# Editing an antibody against a polymer-forming cytoskeletal protein

A leucine flanked by lysines stands out at this site, an oily side chain on a largely charged surface of strands and loops. The target is a polymer-forming cytoskeletal protein from a Planctomycetota bacterium, and the binder was an antibody Fv.

Target sequence: MSRFLALLALGVAGTMVSAGDLRIDGRLELKVDDNGEVRKNGRLVAKFDKNGEIRVSGRLVGKIESDGDIRESGRLVAKVSNNGEVRRNGSLLGRIETDGDVRKDGKLIGKGAGIDRRHLAVLMFTDLVPWR

Starting design: VH: EVQLQESGPSLVKPSQTLSLTCSVTGDSITSLDWSWIRKFPGNKLEYMGYISSEGTTTYHPSLKSRISITRDTSKNQHYLQLSSVTTEDTATYYCANRNSDYWGEGTLVTVSA VL: DIVLTQSPATLSVTPGDSVSLSCRASQSVVGFFHWYQQKSHESPRLLIKYADESESGIPSRFSGSGSGTDFTLSINSVETEDFGMYFCQQLYGLPATFGGGTKLEIK

Computed backbone of the complex, before any changes:
């Protein structure tokens, strides 16, 4: 994907990794671009590196493993499964659906079409990126 | 430009299965989530359910025992089946993408003996 | 289910009038809320998304406001092409639900 459907499809599909908007309570809060840069009101607040590392102000704050484990200094803080469930210590925190809808207890707590499911899990279900 | 078109019978007898097709052009059905919505006489709209880009389904709880939404990616079509219909299922049926910014033209289905 | 109650059921106006349509939710839907227009013999058309953002191509005379439980669609200076049905929708809770509609008709 990340490769083609470029311009009219803001909100996304093609050869380029899509940028996406994260909305909380219907309000646009963050933008995540195809380089993994996370911005709030134009200010860079985090970067998701391609190797899974998560940076805030240049500092390594955590890492997303290829199996969906999200770690802070080696400690598991959440896991995002292939079915979109996000858990910590076995407890279900919420679910990230295929269209980027993020739900907890059936309620839409975030909407992030075009954002990588693992990035959404970090932003919505961990404290690794203080953007709120 | 994404376009959707419903097709199927306009008259169905009670107790039969209502079967409708949504034909999609302008995009692959594997790139979006696709839904069925119906409008009853009296202008009440009901979100019936959707099929995700990965093929999983979510249905309105009141319809869950009678509804099936499926797809054929090779034909770029998705389908609604509603079993055991009654006259209360008379409505105009629309297909749409899940975000509801693309809608089909709608097809009136009357359930009558 | 989250119930959306639209009022008034019918609104009779003369072209050029400015109007407001109301939608009230049975519980908070925060800002996950849309407005649709449906003219005679047409499909629904998304007008306002997320309570206050106009969909691309929607005339500026349409605007939305509200959050939580109380939402308003405003039409400044109604034009003849604006007559038809208007529906609200919430997407906060499952299932997504619609209001019963307001018919905007010529006086």
């Amino acid at each position: 994907m990340s490769r083609f459907l470029a311009l009219l499809a803001l909100g996304v599909a093609g050869t380029m990794v899509s940028a996406g908007d994260l909305r909380i309570d219907g309000r646009l809060e963050l933008k995540v671009d195809d380089n993994g840069e996370v911005r709030k009101n134009g200010r860079l607040v985090a970067k998701f590196d391609k190797n899974g590392e998560i940076r805030v102000s240049g500092r390594l704050v955590g890492k997303i493993e290829s199996d969906g484990d999200i770690r802070e200094s080696g400690r598991l803080v959440a896991k995002v499964s292939n079915n979109g469930e996000v858990r910590r210590n076995g407890s279900l925190l919420g679910r990230i659906e295929t269209d980027g809808d993020v739900r907890k207890d059936g309620k839409l707590i975030g909407k992030g079409a075009g954002i990588d499911r693992r990035h959404l899990a970090v932003l919505m279900f961990t404290d690794l990126v203080p953007w709120r | 430009e994404v376009q959707l078109q419903e097709s199927g019978p306009s008259l169905v007898k009670p107790s039969q299965t209502l079967s409708l097709t949504c034909s999609v052009t302008g995009d692959s059905i594997t790139s979006l989530d696709w839904s069925w919505i119906r409008k009853f006489p009296g202008n009440k709209l009901e979100y019936m359910g959707y099929i995700s880009s990965e093929g999983t389904t979510t249905y309105h709880p009141s319809l869950k025992s009678r509804i099936s939404i499926t797809r054929d990616t090779s034909k770029n079509q998705h389908y609604l089946q509603l079993s055991s219909v009654t006259t209360e299922d008379t409505a105009t049926y629309y297909c749409a993408n899940r975000n509801s910014d693309y809608w089909g033209e709608g097809t009136l289905v009357t359930v009558s003996a | 289910d989250i119930v959306l109650t639209q009022s008034p059921a019918t609104l009779s106006v003369t072209p050029g009038d400015s109007v407001s349509l109301s939608c009230r939710a049975s519980q908070s839907v925060v800002g996950f809320f849309h407005w649709y227009q449906q003219k005679s013999h047409e499909s629904p058309r998304l007008l306002i998304k997320y309570a206050d953002e106009s969909e691309s191509g929607i005339p500026s005379r349409f605007s939305g406001s509200g959050s939580g439980t109380d939402f308003t669609l405003s039409i400044n200076s109604v034009e003849t092409e604006d007559f038809g049905m208007y529906f609200c929708q919430q997407l906060y809770g499952l299932p997504a639900t619609f209001g019963g509609g307001t018919k905007l008709e010529i006086k």

Nothing was measured in a laboratory: every structure and every outcome was a computed prediction. Binder residues are marked HC (heavy chain) or LC (light chain), unmarked residues are the target's, and numbering runs sequentially along each chain.

At the start, the LC lay across D25, G26 and the leucine, L108, while HC R98 formed salt bridges with the acidic cluster of E97, D99 and D101. Each design was made from the current lead and compared with it.

Design 1. With LC F32W, the modelled interaction got stronger. The CDR-L1 phenylalanine had rested against D25, G26, L108 and K111. Tryptophan kept those contacts, reached R23, I24 and G110, and hydrogen-bonded to the L108 backbone. Its larger ring and NH donor probably suited this patch of exposed backbone. Nearby, LC D52 gained a salt bridge with R27, while LC Q27 lost its hydrogen bond to K107. This design became the current lead.

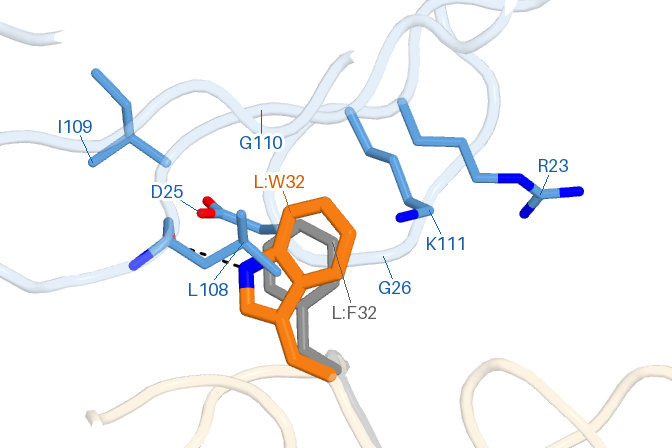
LC F32W is shown with target R23, D25, G26, L108 and K111, with the old side chain gray, the new one orange and target residues blue. These views use one predicted model apiece and draw its polar contacts as dashes; the text goes by what most predictions agree on, which may be fewer bonds.

Design 2. HC S53G was predicted to be deleterious. Serine and glycine alike only grazed T98, but HC D33 and HC S52 lost their contacts with that threonine, and a new hydrogen bond from HC Y50 to E97 did not compensate. Glycine may have loosened CDR-H2. The edit was dropped.

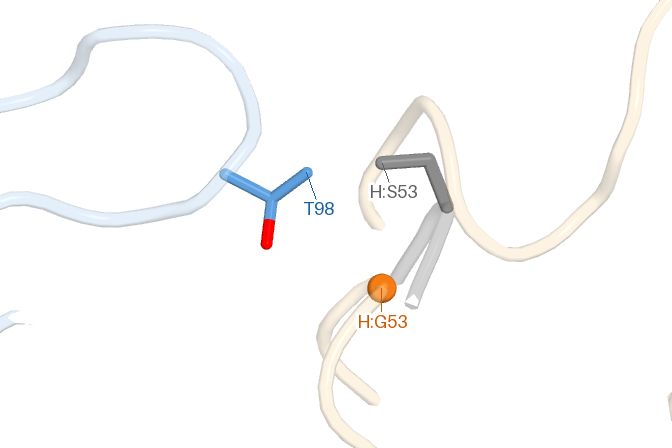
HC S53G is shown beside target T98.

Design 3. HC S52T with LC Q27E sharply decreased predicted affinity. In the current lead, HC S52 sat against T98 and LC Q27 brushed K107. The variant could not be placed reliably on the target, so its contacts offered no explanation and neither edit could be singled out. Both were discarded.

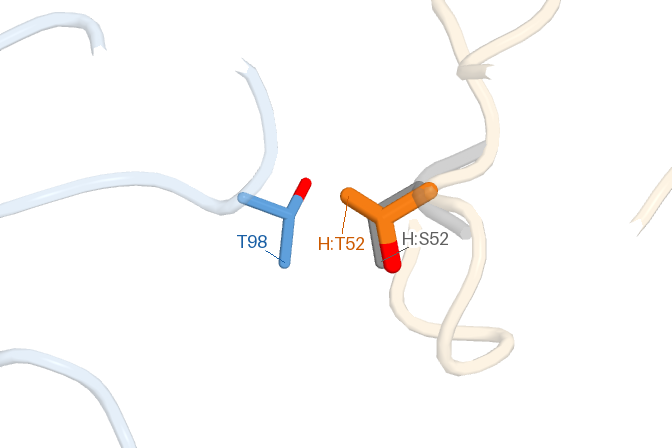
HC S52T, overlaid on the earlier pose, is shown beside target T98.

Design 4. LC V30A was predicted to stabilize the complex. Alanine lay against D25 just as valine had, while LC Y50 lost contacts with R27 and K111. The contacts did not explain the gain, although a smaller side chain may have fitted the D25 loop more easily. The edit joined LC F32W in the current lead.

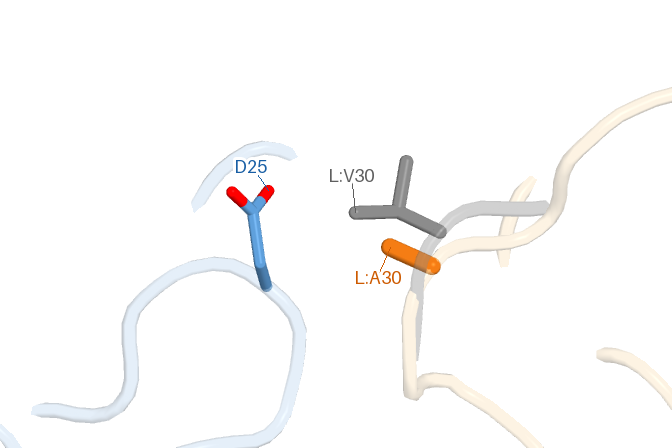
LC V30A is shown beside target D25.

Design 5. Pairing HC S53N with LC L94R made the modelled interaction much weaker. HC S53 had been at the fringe of T98, and LC L94 in CDR-L3 had leaned on R103. No convincing pose emerged. An arginine beside R103 could be repelled, but the asparagine's share of the loss was unknown. Neither edit was kept.

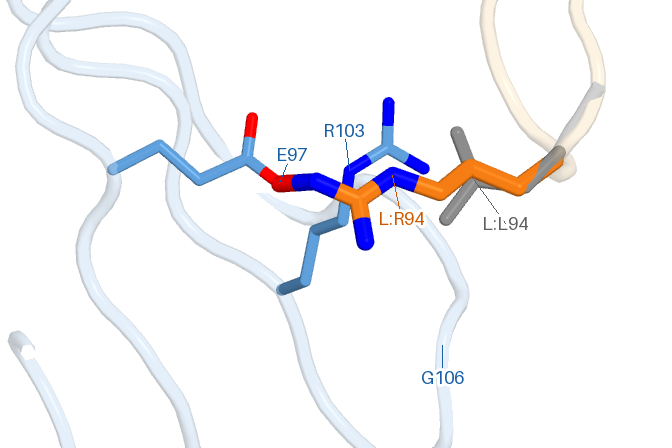
LC L94R is shown with target E97, R103 and G106.

Design 6. HC Y50R and LC G93R together were predicted to be strongly deleterious. HC Y50 had lightly touched E97, and LC G93 had skimmed R103, G106 and K107. The new arrangement was too uncertain to interpret. Arginine may have crowded the space around the glycine, though either edit could have been responsible. The current lead stood.

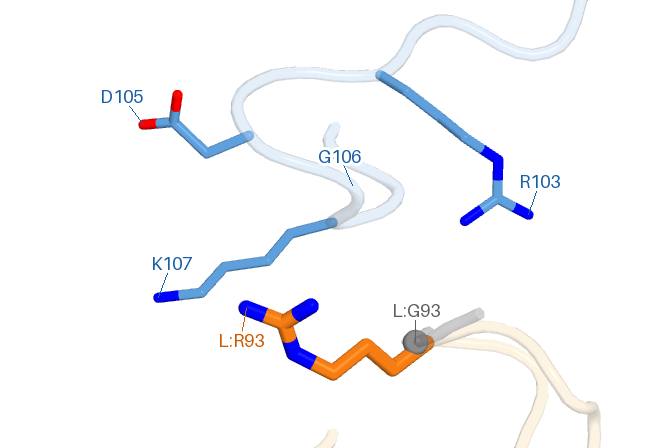
LC G93R is shown with target R103, D105, G106 and K107.

Design 7. Predicted affinity fell steeply with LC E53P and LC L94F. Proline removed the CDR-L2 carboxylate that had paired with R23, and phenylalanine replaced the leucine against R103. Either change could have mattered, and no dependable pose was available to separate them. Both were set aside.

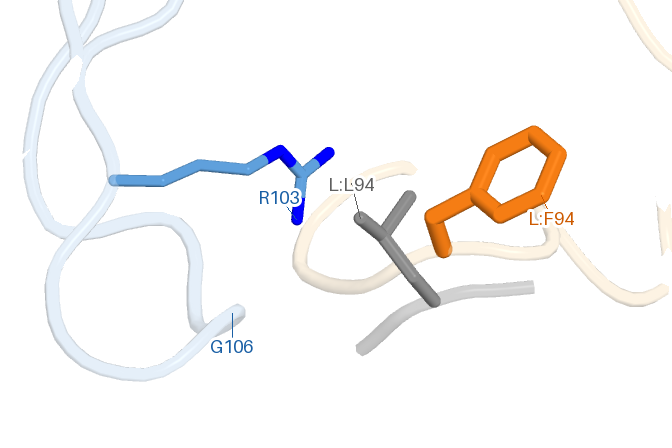
LC L94F, overlaid on the earlier pose, is shown with target R103 and G106.

Design 8. HC D27E was predicted to be neutral. Neither acid made lasting contact with the target from this CDR-H1 position, so the extra methylene presumably had little to affect. The current lead kept its aspartate.

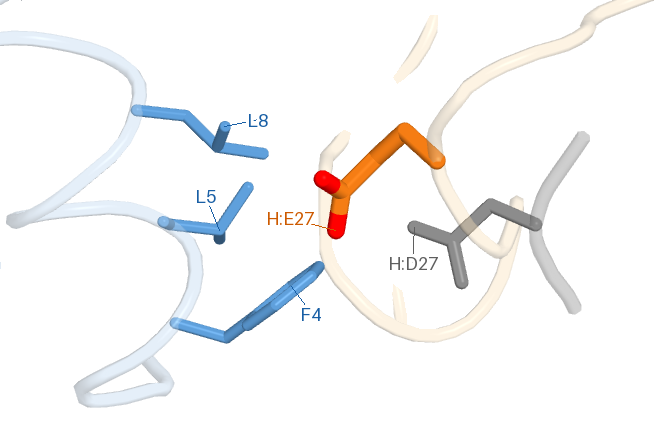
HC D27E is shown with target F4, L5 and L8.

Design 9. HC D27N with LC Y92F left the modelled interaction essentially unchanged. HC position 27 still had no consistent partner. Like the tyrosine, LC F92 lay against K107 and L108 and hydrogen-bonded through its backbone to R103 and L108, suggesting that the hydroxyl was dispensable. Neither edit was carried forward.

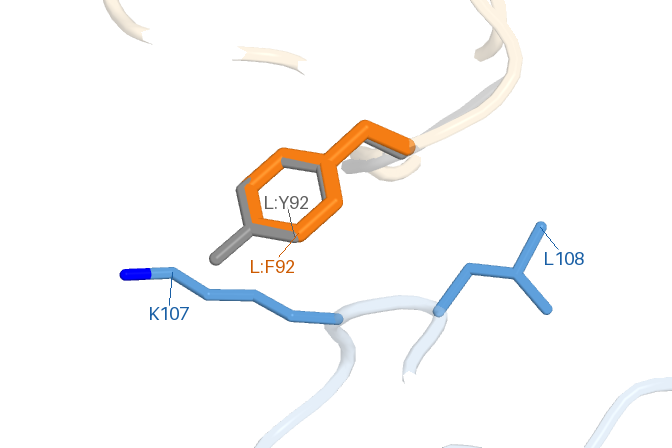
LC Y92F is shown with target K107 and L108.

Design 10. HC E54G was predicted to destabilize the complex. The CDR-H2 glutamate had pressed against T98 and formed a salt bridge with the helical R117. Glycine lost the bridge and hardly reached T98, and LC L91 also lost its backbone hydrogen bond to R103. Thinner coverage of T98 or a floppier loop may have contributed. The glutamate stayed.

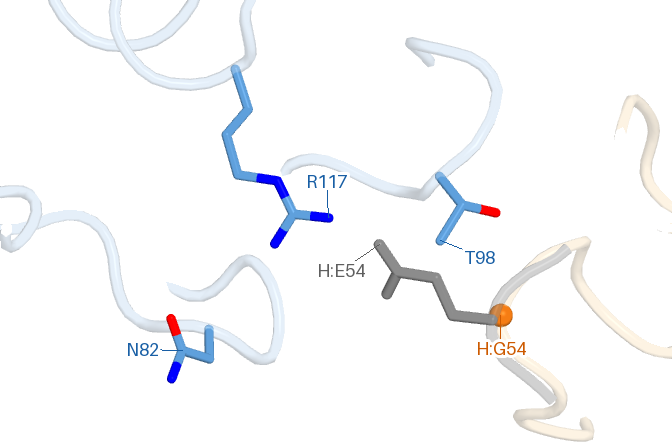
HC E54G is shown with target N82, T98 and R117.

Design 11. The modelled interaction got weaker with LC L91I and LC L94Y. LC position 91 exchanged its backbone hydrogen bond to R103 for contact with L108, while LC Y94 only brushed G106 instead of resting on R103. Both changes drew CDR-L3 away from R103, a plausible cause that could not be assigned to either alone. The pair was rejected.

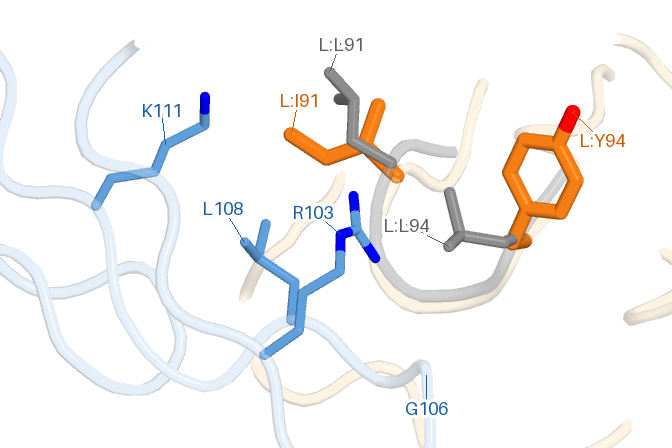
LC L91I and LC L94Y are shown with target R103, G106, L108 and K111.

Design 12. LC G93D caused a large decrease in predicted affinity. Aspartate might seem a good match for nearby R103 and K107, yet no reliable pose remained. Alongside design 6, this suggested that the position needed glycine's small size or backbone freedom more than either charge. Glycine was retained.

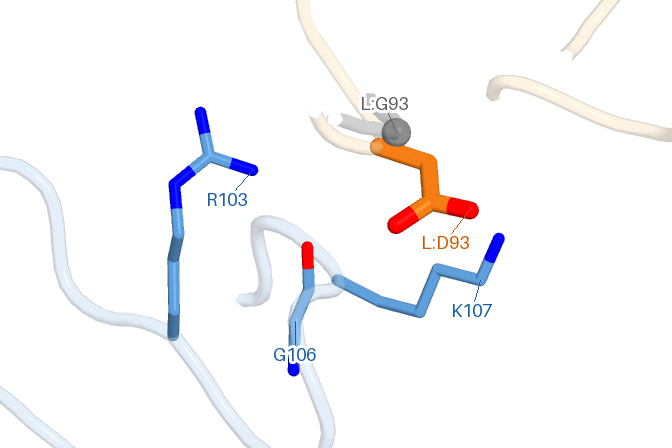
LC G93D, overlaid on the earlier pose, is shown with target R103, G106 and K107.

Design 13. HC D33G was predicted to destabilize the complex severely. The CDR-H1 aspartate had hydrogen-bonded to T98 while sitting near the like-charged D99, and without it the binder had no well-defined placement. Supporting the fit against this loop apparently outweighed any repulsion. The edit was dropped.

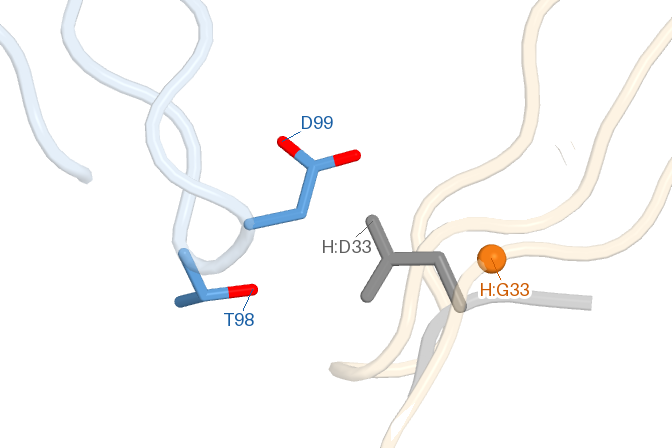
HC D33G is shown with target T98 and D99.

Design 14. Predicted affinity decreased with LC Y92D. The binder moved to a different pose, where the aspartate formed a salt bridge with R43 and hydrogen bonds with R39 and L44, leaving R103, K107 and L108 behind. Since phenylalanine had been tolerated, the ring probably helped hold the original pose. The current lead was unchanged.

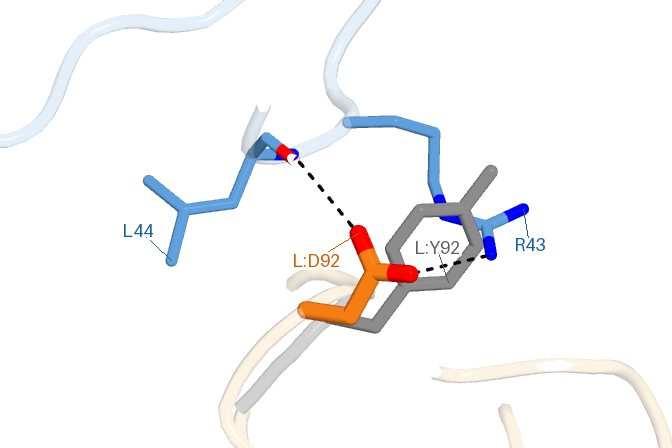
LC Y92D is shown with target R43 and L44, with the old binder overlaid on the new pose.

Design 15. HC R98K with LC G31L was predicted to be beneficial. The CDR-H3 lysine preserved arginine's salt bridges with E97, D99 and D101. The CDR-L1 leucine kept glycine's backbone hydrogen bond to D25 and added contact with G26 and R27. Elsewhere, LC W32 reached I109, HC Y50 hydrogen-bonded to E97, and HC D33 traded its T98 hydrogen bond for contact with D99. The links from HC E54 to R117 and LC L91 to R103 disappeared, so neither seemed essential. Broader coverage may have helped, but neither edit was tested alone. Both were kept.

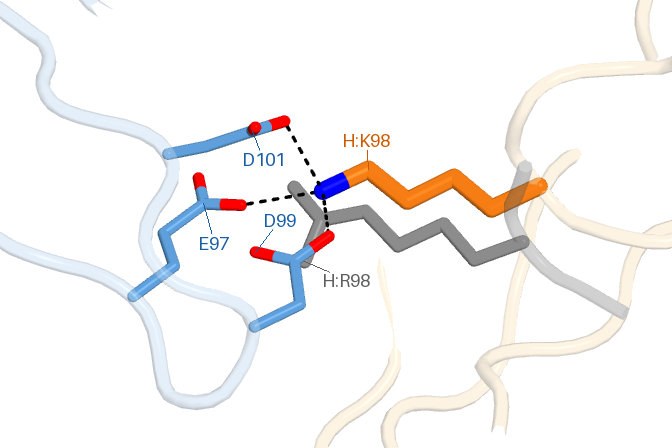
HC R98K is shown with target E97, D99 and D101.

That design was the best overall. It carried LC V30A, LC G31L, LC F32W and HC R98K, and its confidently modelled interaction was much stronger than the starting one.

Final design: VH: EVQLQESGPSLVKPSQTLSLTCSVTGDSITSLDWSWIRKFPGNKLEYMGYISSEGTTTYHPSLKSRISITRDTSKNQHYLQLSSVTTEDTATYYCANKNSDYWGEGTLVTVSA VL: DIVLTQSPATLSVTPGDSVSLSCRASQSVALWFHWYQQKSHESPRLLIKYADESESGIPSRFSGSGSGTDFTLSINSVETEDFGMYFCQQLYGLPATFGGGTKLEIK

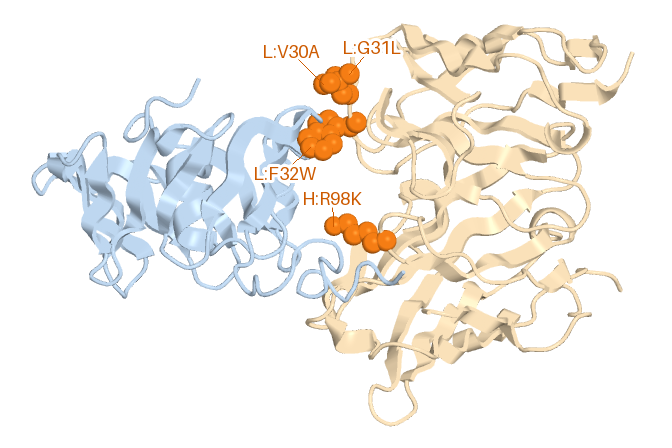
The final complex is shown with the target pale blue, the binder pale orange and side chains that differ from the start as orange spheres.

For this target, the predictions favored tryptophan at LC 32 across the G26 and L108 patch, a small residue at LC 30 against D25, and an aromatic ring at LC 92 against K107 and L108. Leucine at LC 31 and lysine at HC 98 were favored as a pair, with the positive charge facing E97, D99 and D101. The best model also matched R27 and R23 with acids at LC 52 and LC 53.

The predictions argued against glycine at HC 33, HC 53 or HC 54 near T98, aspartate at LC 92, and replacing LC G93. They also leaned toward keeping LC L94 against R103, although it was only ever changed alongside another edit.